The surface this binder covered, on a TIR domain-containing protein from Bacteroidota, was a hydrophobic patch between helices, bordered by polar loops and a stretch rich in proline and lysine near the C-terminus. The binder was a three-helix minibinder of 68 residues. All structures and outcomes here came from computer prediction, and none was measured in an experiment.

Target sequence: MGKDLHYSIRPFIENALKHHHVVKEVKSIQIDNFYAYEVIRNGMDSVIVVLSDDYFFGENAIQKKPEILKDGGFFLKARPEGGGIEKSIPAEKLGIGRIGKLLGALNRNDFWNYEPPKKD

Starting binder: SNLKNLSLADRIEILMWRVLEKLKKRGGEESERKIQEVQKRFIDFFSPNREKTEKDSEEFMRWLRSVQ

Predicted structure:
């Protein structure tokens, strides 16, 4: 289960999700080698959030996403260090990014379309 | 990794974790209060359904640097 993450990361993510304005409940989900959560939102669809411990979050990492995300959800780069996603990878209702992007995205029913402000 | 290709949101998160790591290493009651404040302000910065300007992000990063 997300076995290479620093021990402080999951408590921070859980706390961030539980205190989000639109989040009603956060349920832990046990799947193979991933920590995951069902994020239940007020007035919007629930979001399955799966934590990746990958150092580089590119096409190879995204192709390894677990089956629970096949119909949508958020594949979260939980490891702070390492590279982020350089390109959007098309998949049905799939959001991808770090925790800051996830927190912004949760405000939208179509969370997978959210893009944080870009700056040079 | 190349930080130039990271969004402002990603840069803030990376900076936050660096600050949290330094505070945890320093230890003590004051550092623990700062850790809680940093986490809370990070959540409060990103969670609201409100656009963040480049200036907002730069001010938050400046604050993060001042806490470590």
């Amino acid at each position: 289960m997300g076995k290479d993450l620093h021990y402080s990361i999951r408590p921070f993510i859980e706390n961030a999700l539980k205190h989000h304005h639109v989040v009603k409940e956060v349920k832990s989900i046990q799947i193979d080698n991933f920590y995951a959560y069902e994020v239940i939102r007020n007035g919007m669809d629930s979001v399955i959030v799966v934590l990746s411990d990958d150092y580089f979050f590119g096409e190879n990492a995204i192709q390894k996403k677990p089956e629970i995300l096949k119909d949508g959800g958020f594949f979260l780069k939980a490891r702070p260090e390492g590279g982020g996603i350089e390109k959007s990878i098309p998949a049905e209702k799939l959001g991808i990014g770090r925790i800051g992007k996830l927190l912004g995205a949760l405000n939208r029913n179509d969370f997978w379309n959210y893009e944080p402000p870009k700056k040079d | 990794s190349n930080l130039k290709n990271l969004s402002l949101a990603d840069r803030i998160e990376i900076l936050m974790w660096r600050v949290l790591e330094k505070l945890k290493k320093r230890g003590g009651e004051e550092s623990e209060r700062k850790i809680q404040e940093v986490q809370k302000r990070f959540i409060d910065f990103f969670s609201p359904n409100r656009e963040k300007t480049e200036k907002d992000s730069e001010e938050f990063m400046r604050w993060l640097r001042s806490v470590q």

Residues below are the binder's unless marked as the target's. At the start, Met16, Trp17, Phe42 and Phe46 covered the patch formed by target Ile9, Phe12, Ile99 and Leu103, while Asp10 made a salt bridge with target Arg98. Each design was built on the running best, and its swaps were kept only if the prediction improved.

## Design 1: E13D

The E13D swap was predicted to help, and it was carried forward. Glu13, in helix 1, had hydrogen-bonded to the backbone of target Ile99 and Gly100. Asp13 kept those bonds and still leaned on target Arg98, but no longer packed against target Ile99. Elsewhere, Leu8 gained a backbone hydrogen bond with target Pro117, Ala9 met target Pro116, and Glu58 paired with target Lys119. The shorter acid may have let the binder settle closer to the target's tail.

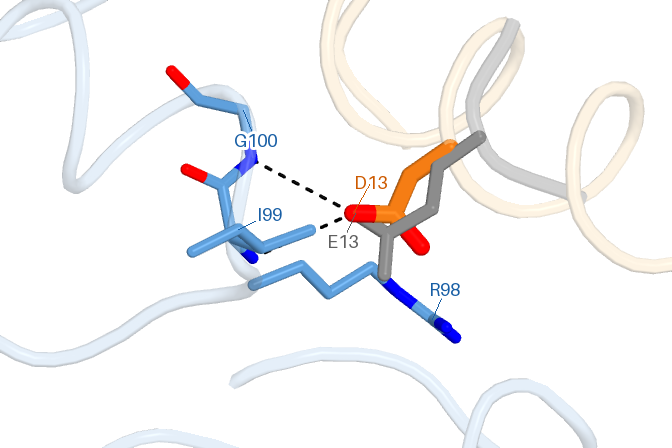
E13D beside target Arg98, Ile99 and Gly100, with the old side chain in gray, the new one in orange and target residues in blue. The close-ups each come from a single predicted structure, whose polar contacts are dashed; the discussion ignores those that don't recur across predictions.

## Design 2: S1A/S7V/I43V

When S1A/S7V/I43V went into the running best, predicted binding declined. Position 1 stayed off the target, while Val7 rested against target Pro116 and Lys118, which Ser7 had only grazed. Val43, in helix 2, kept the contact with target Ala16 and added target His19, but Ser47 lost its backbone hydrogen bond to target His20. That loss may have mattered, as may removing a serine placed to cap helix 1, but neither was isolated.

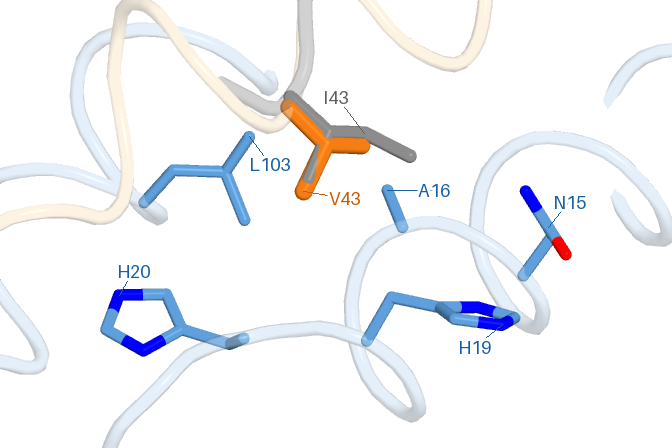
I43V near target Ala16, His19 and His20.

## Design 3: E21F/Q39T/P48A/K55E

The prediction placed E21F/Q39T/P48A/K55E above the running best, and all four swaps were kept. Glu21 had made no lasting contact, whereas Phe21 lay against target His6 and Pro80, both reasonable partners for an aromatic ring. In the loop after helix 2, Ala48 made a backbone hydrogen bond to target Asn107, which Pro48 had merely brushed. Thr39 touched target Phe12 as glutamine had, and position 55 stayed clear. Either the ring or the freer loop could have supplied the gain.

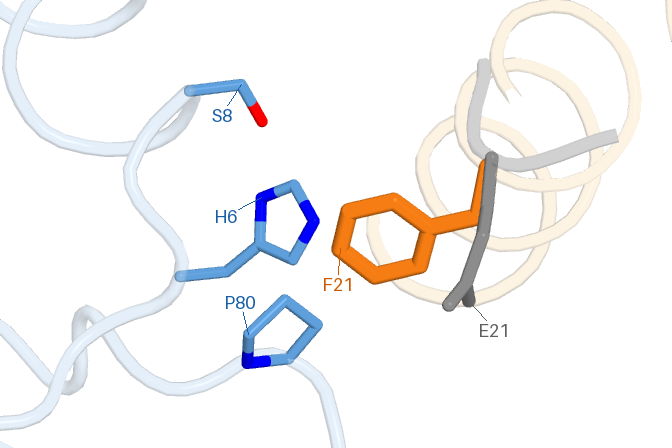
E21F with target His6, Ser8 and Pro80.

## Design 4: N2G/R11K/I43M

Carrying N2G/R11K/I43M, the modelled complex appeared as stable as the running best. Gly2 gave up a contact with target Gly84, and Lys11 only skimmed target Lys119, as arginine had. Met43 took over isoleucine's place on target Ala16, suggesting that this spot did not demand a particular shape.

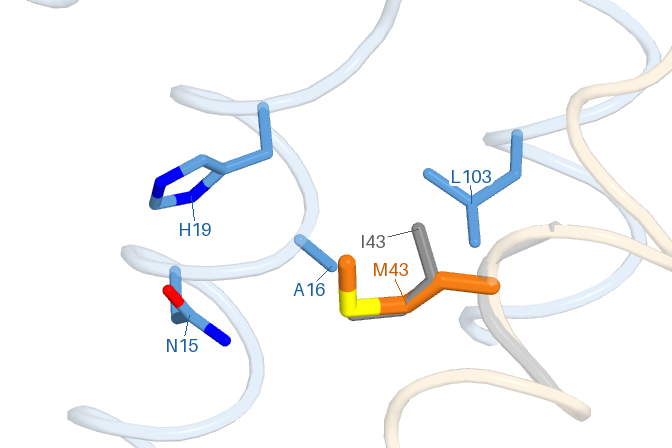
I43M among target Asn15, Ala16, His19 and Leu103.

## Design 5: L6A/L8M/F42I/N49D

For L6A/L8M/F42I/N49D, the computed verdict was a severely impaired binder. Phe42 had nestled among target Phe12, Ile99, Gly100 and Leu103, but the shorter, branched Ile42 hardly reached the patch. Asp49 also loosened the contact with target Asn107. Met8 preserved the backbone bond to target Pro117, and Ala6 lost only a glancing contact. An underfilled hydrophobic patch was the likeliest cause, though Asp49 could have contributed.

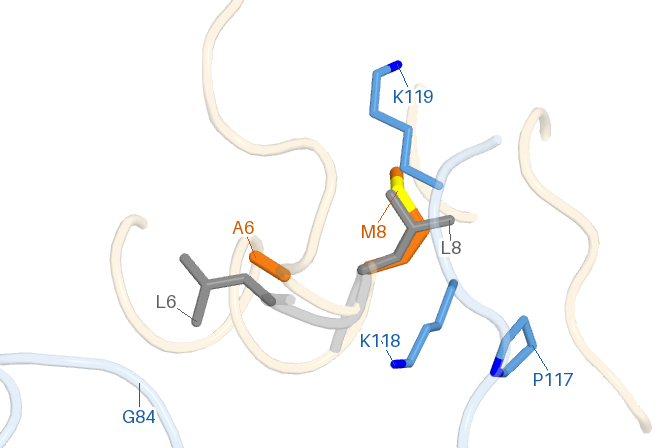
L8M and L6A with target Gly84, Pro117, Lys118 and Lys119.

## Design 6: N2T/F42Y/E58Y

The N2T/F42Y/E58Y swaps seemed to do nothing to predicted binding. Tyr42 kept a ring against target Phe12, Ile99 and Leu103 and added a hydrogen bond to the backbone of target Gly100. Tyr58 forfeited the salt bridge with target Lys119, and Thr2 left target Gly84. Tyrosine looked acceptable at 42, although gains and losses might have cancelled.

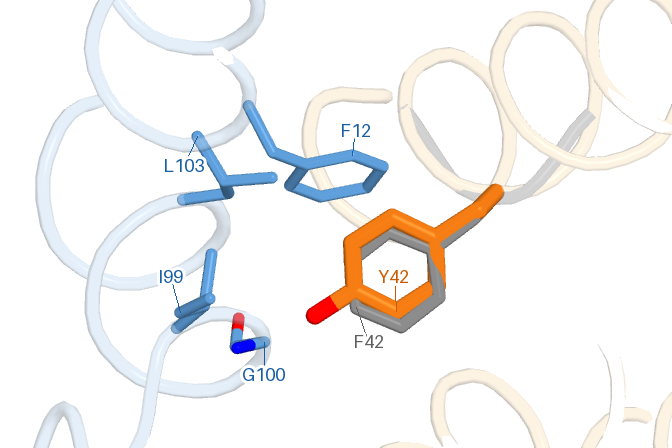
F42Y against target Phe12, Ile99, Gly100 and Leu103.

## Design 7: K24H/N49P/S57H

Once K24H/N49P/S57H was introduced, predicted binding improved, and this became the running best. Lys24 had rested on target Ser8. His24 did too, while also reaching target His6 and hydrogen-bonding to target Tyr7. Pro49 traded target Asn107 for target His21, possibly stiffening its loop. In helix 3, His57 met target Pro117, where serine had made no steady contact. Each swap found a new partner, so none could take sole credit.

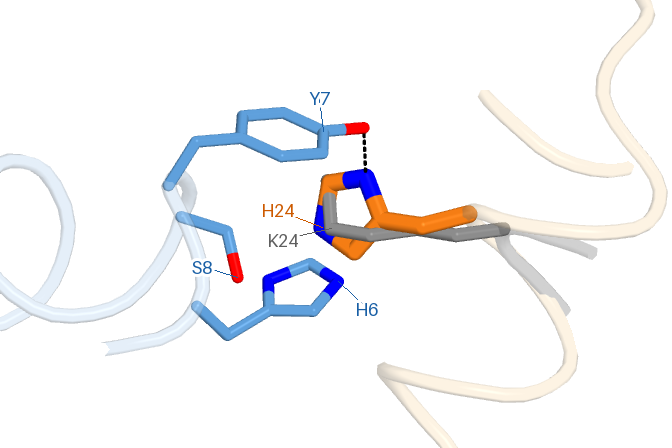
K24H alongside target His6, Tyr7 and Ser8.

## Design 8: L20M/I43N/P49Y

The calculation put L20M/I43N/P49Y level with the running best. Met20 and Asn43 retained the contacts with target Phe12 and Ala16, respectively. Tyr49 spread beyond target His21 to target Val22 and Asn107, and Glu51 gained a salt bridge with target Arg108. The contacts did not explain why this wider footprint brought no benefit.

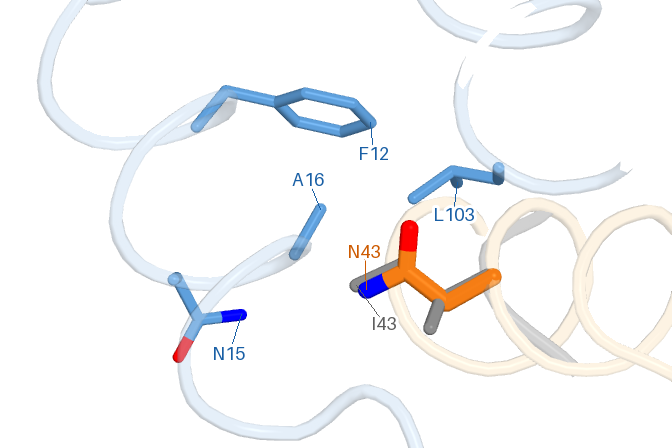
I43N near target Phe12, Asn15, Ala16 and Leu103.

## Design 9: F42Y/A48S/K52L

With F42Y/A48S/K52L, the complex was predicted to be about as stable as the running best. Tyr42 again filled the patch and bonded to the backbone of target Gly100. Ser48 kept alanine's backbone bond to target Asn107, and position 52 still only brushed target Pro117. The ring at 42 appeared to matter more than an added hydroxyl.

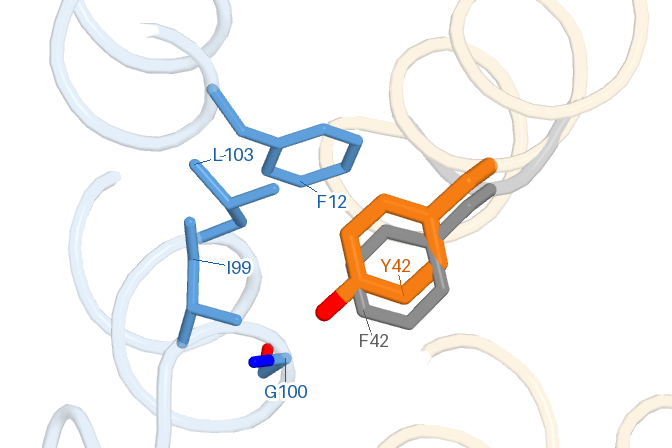
F42Y surrounded by target Phe12, Ile99, Gly100 and Leu103.

## Design 10: L6Y/L8P/F42M

The L6Y/L8P/F42M variant came out as a far weaker predicted binder. Met42 kept only a faint touch on target Leu103 in place of phenylalanine's broad packing. Pro8, which has no amide hydrogen to donate, lost the backbone bond with target Pro117. Tyr6 picked up only marginal contacts. Both the missing ring and the broken backbone pairing were plausible causes.

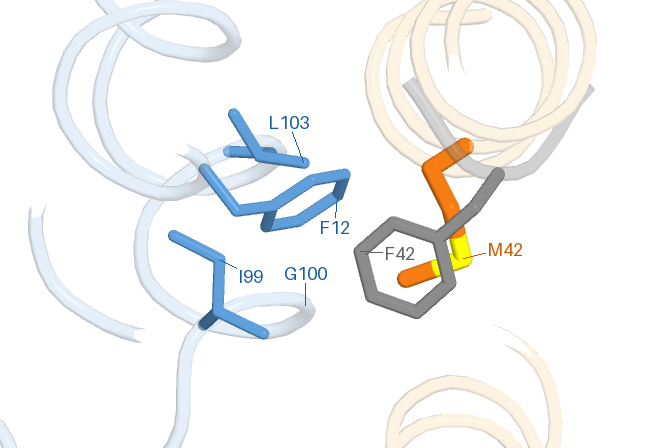
F42M facing target Phe12, Ile99, Gly100 and Leu103.

## Design 11: R50P

The R50P swap seemed to make no difference in the prediction. Neither residue at this loop position engaged the target. Nearby, Phe46, Ser47 and Ala48 lost backbone hydrogen bonds, while Asp10 and Glu51 gained salt bridges with target Arg98 and Arg108, perhaps in compensation.

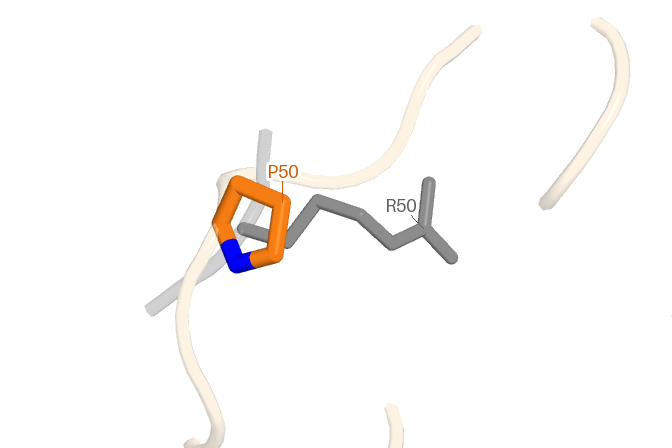
R50P, with no target residue near enough to be drawn.

## Design 12: F21A/H24V/A48P/P49D

When F21A/H24V/A48P/P49D was introduced, modelled binding fell. Ala21 and Val24 lost the rings' contacts around target His6, touching target Leu5 and Met1 instead. Pro48 gave up the backbone bond to target Asn107, although Phe46 gained one, and Asp49 let go of target His21. With two regions altered together, the damage could have come from either.

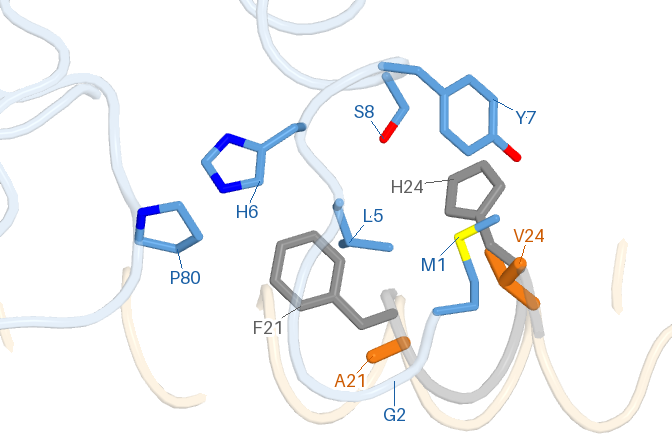
H24V and F21A with target Met1, Leu5, His6, Tyr7, Ser8 and Pro80.

## Design 13: L6V/I43T/S47A/K52A

The prediction ranked L6V/I43T/S47A/K52A alongside the running best. Thr43 still sat on target Ala16, and positions 6 and 52 remained peripheral. Ala47 preserved serine's packing on target His20 and its backbone bonds to target His21 and Asn107, so the serine hydroxyl was apparently dispensable.

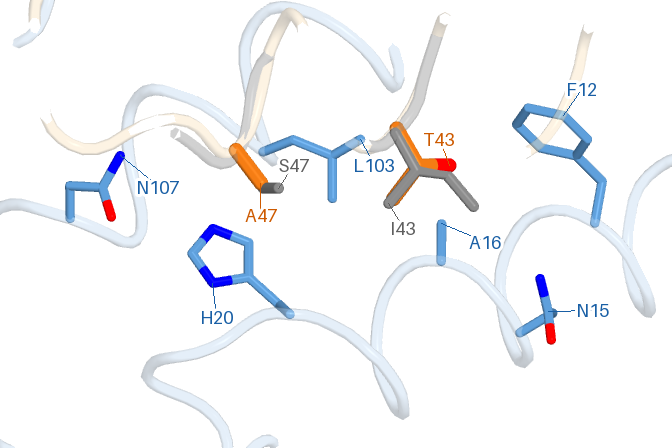
S47A and I43T near target Ala16, His20 and Asn107.

## Design 14: R11E/D44N/E54K

Carrying R11E/D44N/E54K, the computed complex looked no more or less stable than the running best. Positions 11 and 54 had scarcely touched the target, but Glu11 now formed a salt bridge with target Lys119 and Lys54 with target Asp120. Glu58 lost its own bridge to target Lys119, and position 44 stayed clear. Such charge pairs on a probably exposed tail seemed interchangeable.

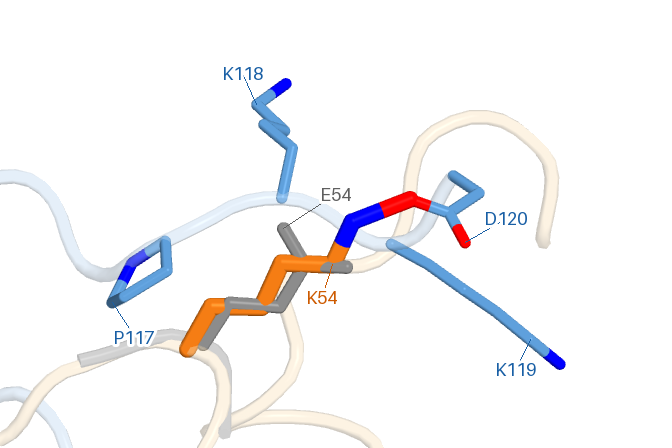
E54K beside target Pro117, Lys118, Lys119 and Asp120.

## Design 15: N2G/H57F/E58K

For N2G/H57F/E58K, the predicted verdict was an equivalent binder. Phe57 lay on target Pro117 as histidine had, and Gly2 shed only faint contacts. Lys58 lost the salt bridge with target Lys119, another sign that this pair contributed little.

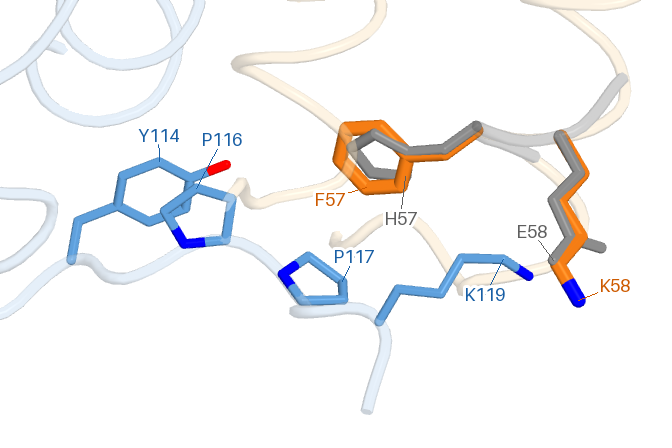
H57F and E58K near target Tyr114, Pro116, Pro117 and Lys119.

## Design 16: F21D/H24A/Q36E/M61L

The F21D/H24A/Q36E/M61L swaps seemed to leave predicted binding unchanged. Asp21 and Ala24 lost all steady contact with the target, including the hydrogen bond to target Tyr7, while positions 36 and 61 remained outside the interface. New contacts from Glu51 to target Arg108 and Tyr114 may have compensated. Still, the rings at 21 and 24 were evidently not essential, which made the loop swaps the likelier culprits in design 12.

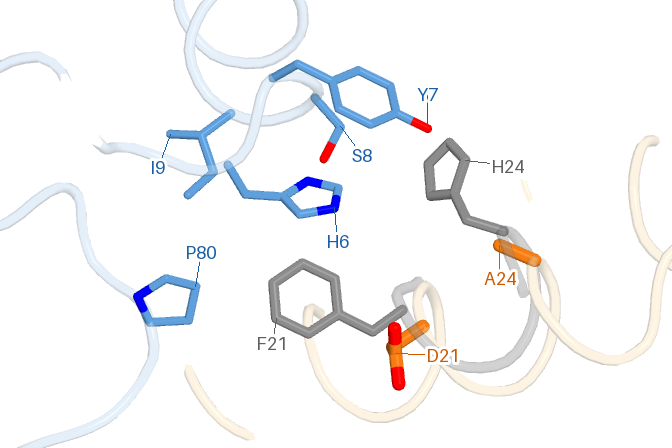
F21D and H24A with target His6, Tyr7, Ser8, Ile9 and Pro80.

## The overall best

Design 7 finished as the overall best, carrying E13D/E21F/K24H/Q39T/P48A/N49P/K55E/S57H. It was predicted to bind far better than the start, with a confidently modelled interface.

Final binder: SNLKNLSLADRIDILMWRVLFKLHKRGGEESERKIQEVTKRFIDFFSAPREKTEEDHEEFMRWLRSVQ

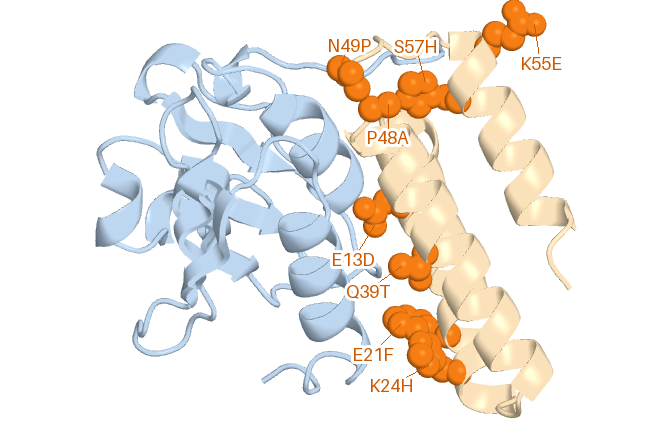
The whole final complex, with the target in pale blue, the binder in pale orange and side chains that differ from the start as orange spheres.

The predictions favored an aromatic ring at position 42, Phe or Tyr, against target Phe12, Ile99 and Leu103. Met16, Trp17 and Phe46 completed that hydrophobic face but were never varied. At 13 they favored Asp over Glu for bonding to the backbone of target Ile99 and Gly100, the only gain traced to a single swap. They also appeared to favor a backbone at 8 able to pair with target Pro117, Ala or Ser at 48 beside target Asn107, Pro or Tyr at 49 against target His21, and possibly a ring at 57.

Positions 21 and 24 and the charges facing the target's tail were more forgiving, and position 43 accepted Met, Asn and Thr. The swaps to avoid, all inferred from designs with several changes, were Ile or Met at 42, Pro at 8 or 48, Asp at 49, and the S1A/S7V/I43V combination.